# Mutating a minibinder against TsaE

The target was the tRNA threonylcarbamoyladenosine biosynthesis protein TsaE, from candidate phyla bacteria.

Target sequence: MKKSTEKLNIKSQKLNGKAKTKKFFTVSPLETENVAKVLARAVLETQLAKSARVIALVGELGSGKTTFTQGFAKGLGVREKILSPTFILMRRYELKTKNYKLKTRYFYHIDCYRLDNPVKELLYLGFKKILADPGNIVAVEWADRIKRILPKDVLWVHFKNMAENQRSITIE

Starting binder: MLEFLDLEDVSSISSGRVKSAKEAFRIFKALAARIGYPTDDVSSVSVYYNKKTKKFLIVPRYKGGEDYYLVTEEEFEKLKREI

Every structure and every verdict on binding here was computed, not measured.

## Trial 1: N50Q

N50, on the binder's first strand, only grazed target Y124. Lengthening it to glutamine was predicted to be neutral. Q50 packed against Y124 while binder D6 stopped doing so, perhaps an even trade. The starting design remained the current lead.

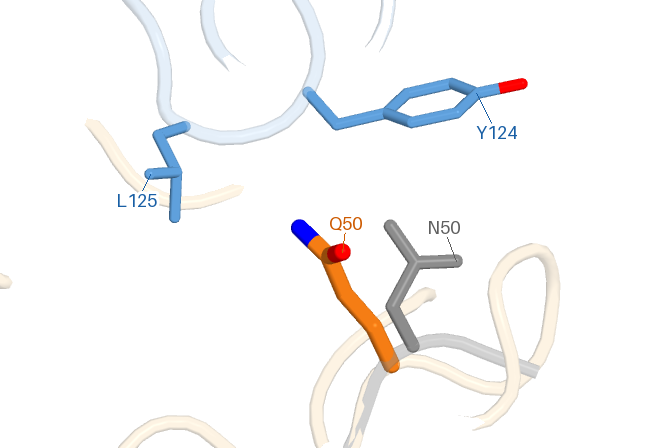
N50Q with target Y124 and L125, showing the old side chain in gray, the new one in orange and target residues in blue. Each close-up shows one of several predicted models, with close polar atoms joined by dashes; a bond that most other predictions lack is treated as absent in the text.

## Trial 2: N50S

The same asparagine beside target Y124 was shortened to serine. By the score, nothing much changed. S50 had no consistent partner and binder D6 again left Y124, suggesting that neither contact contributed much.

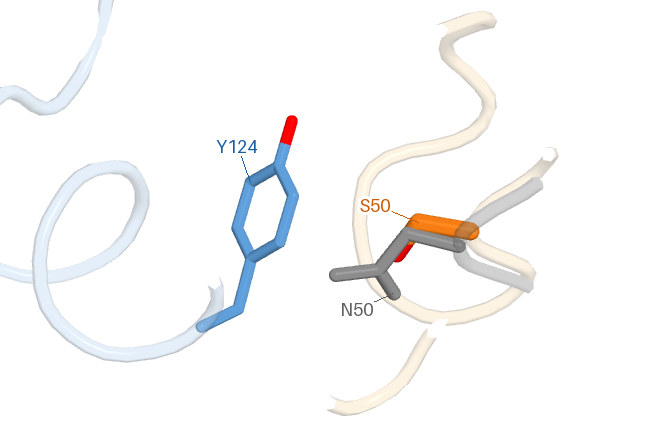
N50S with target Y124.

## Trial 3: P38L

Binder P38, a loop residue with no lasting target contact, became leucine. The variant performed on a par with the current lead in silico. L38 merely brushed target K81, while binder Y37 lost target S84 and I88, and binder L70 lost target L89, apparently at little cost.

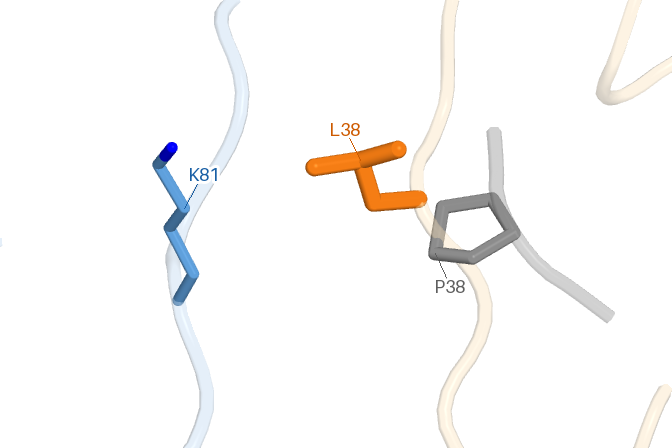
P38L with target K81.

## Trial 4: N50Y

Tyrosine replaced binder N50 at the edge of target Y124. The model found the result about as likely to bind. The ring lay against target L125, but the binder's N-terminal loop lost contacts with target I130, K129 and the Y124 backbone, which may have offset the new packing.

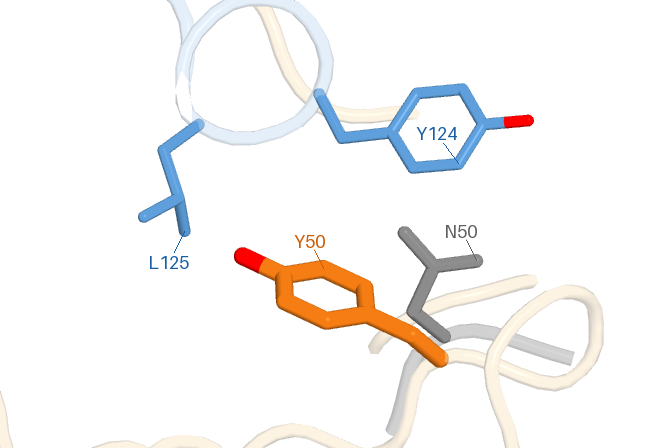
N50Y with target Y124 and L125.

## Trial 5: F4R/D67E

F4, in the binder's N-terminal loop, rested on target L125, and D67, on its third strand, packed and formed a salt bridge with target R91. Together the mutations gave neither a predicted gain nor a loss. R4 found no stable partner, and E67 touched target I88 and R91 without the salt bridge. Neither old interaction seemed essential here.

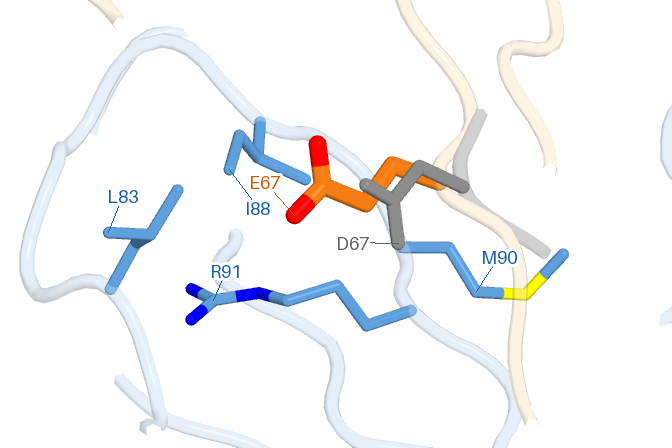
D67E with target L83, I88, M90 and R91.

## Trial 6: N50L

Binder N50, with its faint contact to target Y124, was changed to leucine. This was predicted to be neutral. L50 reached both Y124 and L125 on the target, while the binder's N-terminal loop swapped partners, its E3 pairing with target R92 instead of K129. Position 50 appeared indifferent to size and polarity.

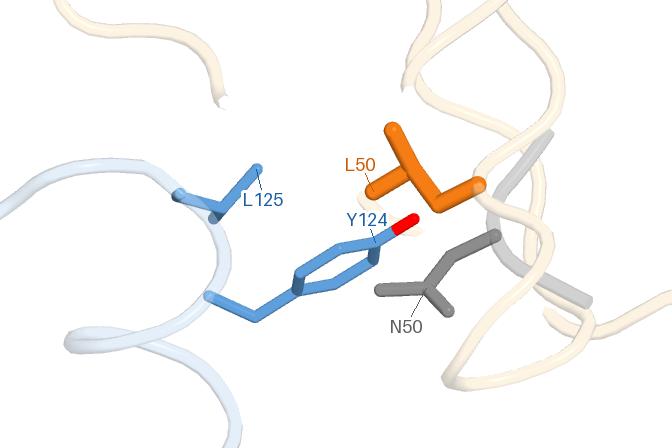
N50L with target Y124 and L125.

## Trial 7: K55R

K55, on the binder's second strand, formed salt bridges with target D116 and E121. Arginine was equivalent by the score, so the starting design was still the current lead. R55 paired only with D116, hinting that a positive charge near this acidic patch sufficed without both bridges.

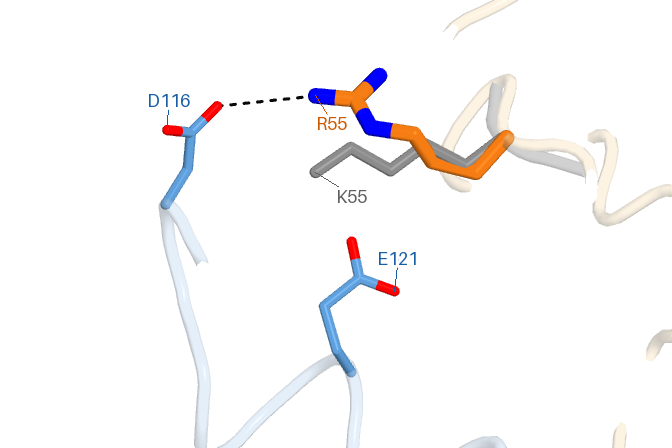
K55R with target D116 and E121.

## Trial 8: Y68V

Y68, on the binder's third strand, made backbone hydrogen bonds with target L89 and M90 and packed against M90. Valine was predicted to be beneficial, and this variant became the current lead.

V68 kept the hydrogen bonds and packed against both residues. Binder L2, L31 and I35 gained target M90, F87 and P85 respectively, although L2 left target I130 and binder Y37 left target S84 and I88. Beta-branched residues favor strands, and this compact one probably fitted the hydrophobic target strand more closely than a bulky ring.

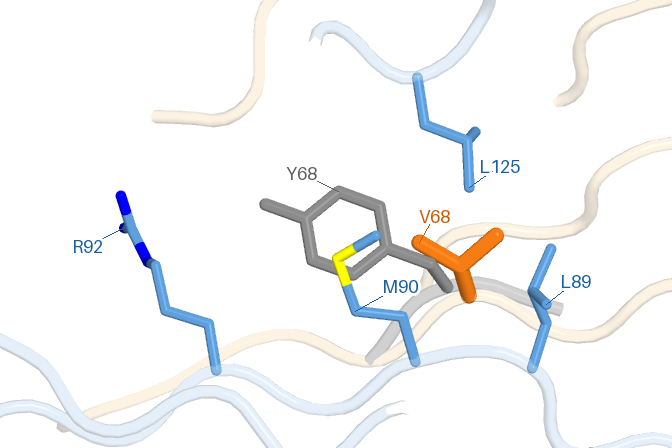
Y68V with target L89, M90, R92 and L125.

## Trial 9: G65H

G65, at the start of the binder's third strand, barely reached target R92. With histidine there, the design outperformed the current lead in silico, and G65H was carried forward with Y68V. H65 lay against target Y93, and binder L2 and T53 picked up target Y108 and Y124 respectively. The likely benefit was a ring meeting an aromatic neighbor where glycine had offered no side chain.

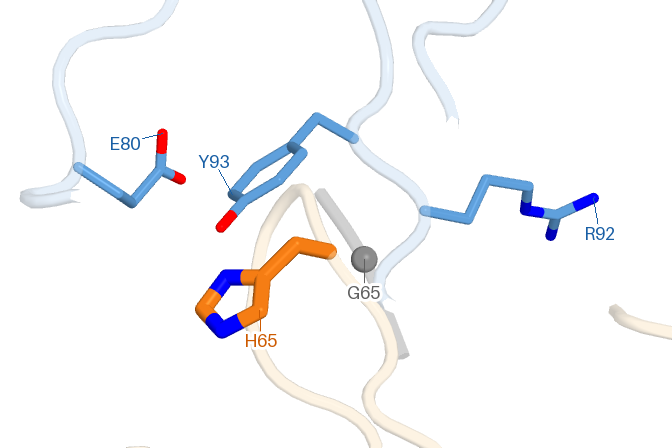
G65H with target E80, R92 and Y93.

## Trial 10: L7F/D67Y

Binder loop residue L7 skimmed target Y124 and L125, while binder D67 packed against target I88 and R91 and formed a salt bridge with the latter. Making both aromatic produced a large predicted loss, and the pair was dropped.

F7 touched target Y124 and Y67 touched target R91 and Y93, but the salt bridge vanished, and binder I35 and Y37 came off target P85. Since trial 5 had tolerated losing that bridge, added bulk was a plausible cause, though neither mutation was tested alone.

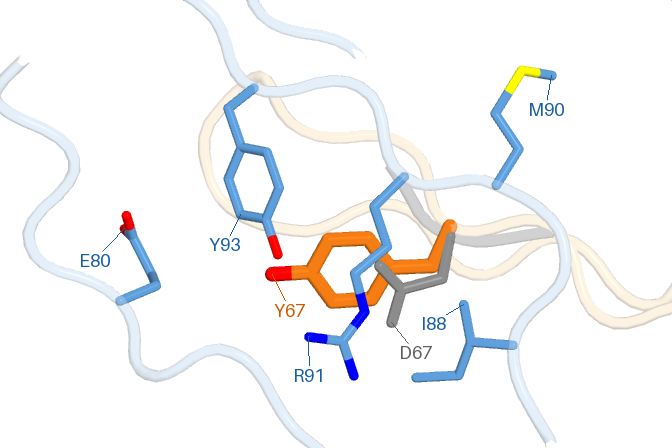
D67Y with target E80, I88, M90, R91 and Y93.

## Trial 11: G64N

Binder G64, in the loop before the third strand, shared a backbone hydrogen bond with target E94. Asparagine made the design less likely to bind, by the model, so glycine stayed. The bond survived and binder H65 gained target R91, but binder I35 and E75 lost target P85 and F87 respectively. The local contacts did not explain the result; the loop may have needed glycine's conformational freedom.

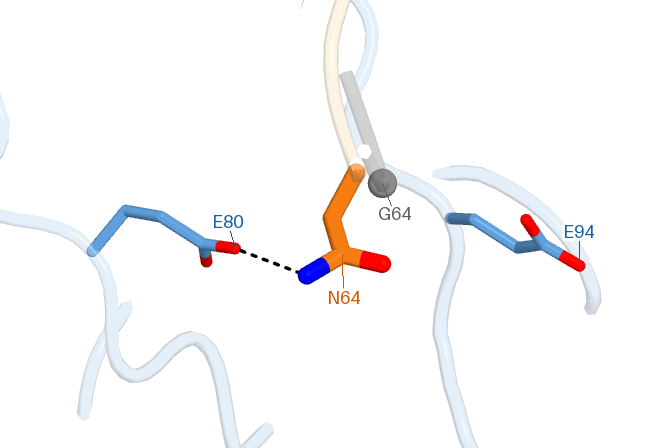
G64N with target E80 and E94.

## Trial 12: L5I/L70S

Binder loop residue L5 hydrogen-bonded to the backbone of target Y124 and touched G126. L70, on the binder's third strand, packed against target L89 while its backbone bonded to F87 and R114. The double mutant was inferior by the score and was not kept.

The binder shifted on the target, with I5 now against target L125. S70 kept the R114 bond and added one to target E121, but lost F87 and L89. Weaker strand pairing may have contributed, though the two mutations could not be separated.

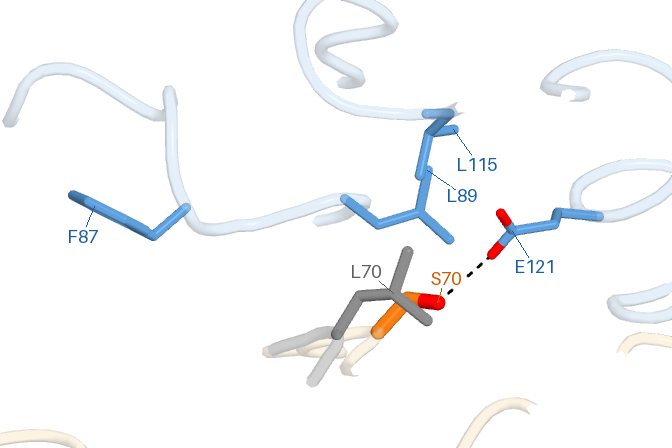
L70S with target F87, L89, L115 and E121.

## Trial 13: F4R/L70S

Binder F4, which lay on target L125, became arginine, and binder L70, on target L89, became serine. The combination was predicted to be strongly deleterious and was discarded. R4 had no steady partner, and S70 held only a hydrogen bond to target E121. F4R had been tolerated in trial 5, so suspicion fell on L70S, but the background differed and the mutations may have compounded each other.

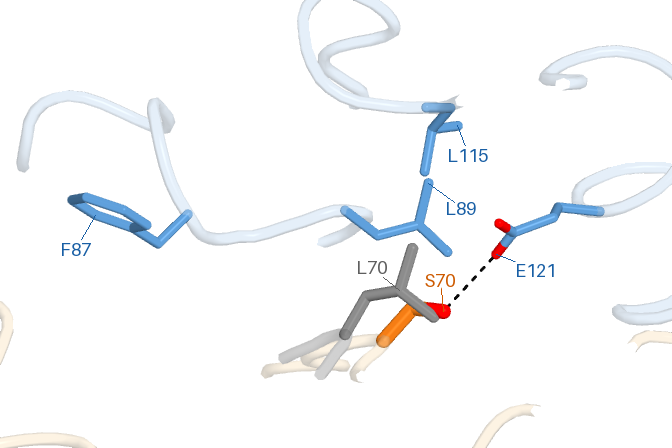
L70S with target F87, L89, L115 and E121.

## Trial 14: L70V

Binder L70, which contacted target F87, L89 and R114, was changed alone to valine. This underperformed in silico, and leucine was retained. V70 still touched L89, but both backbone hydrogen bonds disappeared, as did packing by binder L31 on target F87 and by binder I35 and Y37 on target P85. Hydrophobicity alone seemed insufficient: leucine's reach may have positioned the backbone in a way neither valine nor serine could.

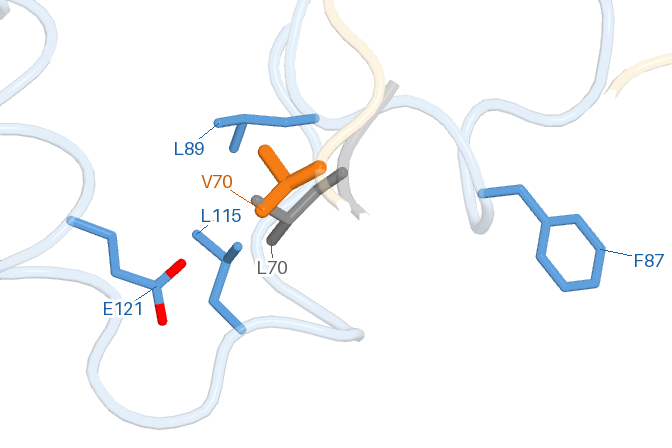
L70V with target F87, L89, L115 and E121.

## Trial 15: F4D

Aspartate replaced binder F4, the loop residue resting on target L125. The model rated the variant about level with the current lead, which stayed in place. D4 made no persistent contact, but binder L5 took over L125 and binder M1 reached target R92. The loop seemed adaptable enough to compensate.

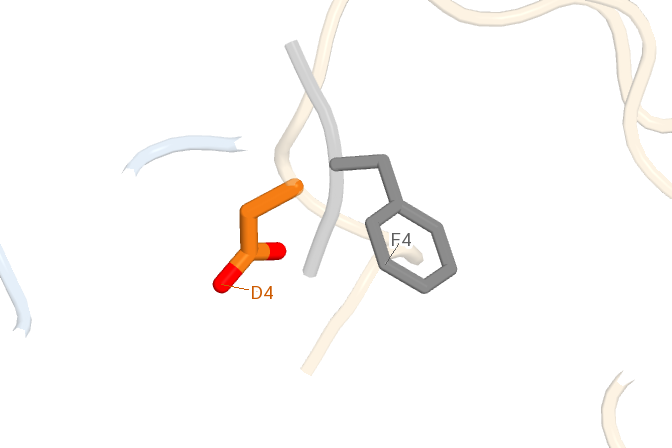
F4D, with the old binder laid onto the new pose and no target residue near enough to draw.

## Trial 16: I35A/Y37A

I35, on the binder's first helix, packed against target P85 and F87. Y37, in the following loop, touched target L83 and P85 and hydrogen-bonded to R91. Trimming both to alanine gave a predicted gain, and the pair was kept.

A35 packed against target T86 and F87 and formed a new backbone hydrogen bond with T86, while A37 retained P85. Binder E3 lost its salt bridge to target K129. Smaller side chains probably let the helix end approach the target loop, though neither mutation could be credited alone.

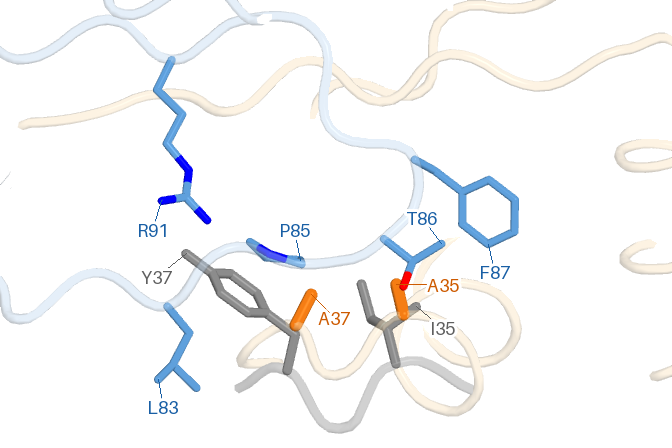
I35A/Y37A with target L83, P85, T86, F87 and R91.

## The final design and what the predictions favored

The best design carried I35A/Y37A/G65H/Y68V. It was far superior to the start by the score, with a confidently predicted interface.

Final binder: MLEFLDLEDVSSISSGRVKSAKEAFRIFKALAARAGAPTDDVSSVSVYYNKKTKKFLIVPRYKGHEDVYLVTEEEFEKLKREI

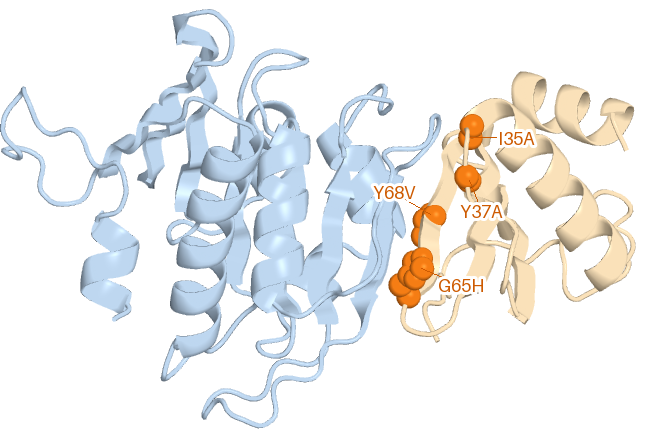
The final complex, with the target in pale blue, the binder in pale orange and side chains that differ from the start as orange spheres.

The predictions favored a binder whose residues 64 to 70 paired, backbone to backbone, along target F87 to E94. That stretch did best with glycine at 64, histidine at 65 against target Y93, a compact valine at 68 against target M90, and leucine at 70 against target L89. Beside it, small residues at binder 35 and 37, tested together, suited the target's P85 to F87 loop. Binder K55, E66, D67 and E75 supplied complementary charges to target D116 and E121, R92, R91 and R114 respectively, although conservative changes at 55 and 67 were tolerated.

Binder positions 4, 38 and 50 offered no predicted gain from the residues tried. The model argued against shortening L70, replacing G64 with asparagine, or placing aromatics at 7 and 67 together. Overall, it favored side chains that left room for close backbone pairing with the target.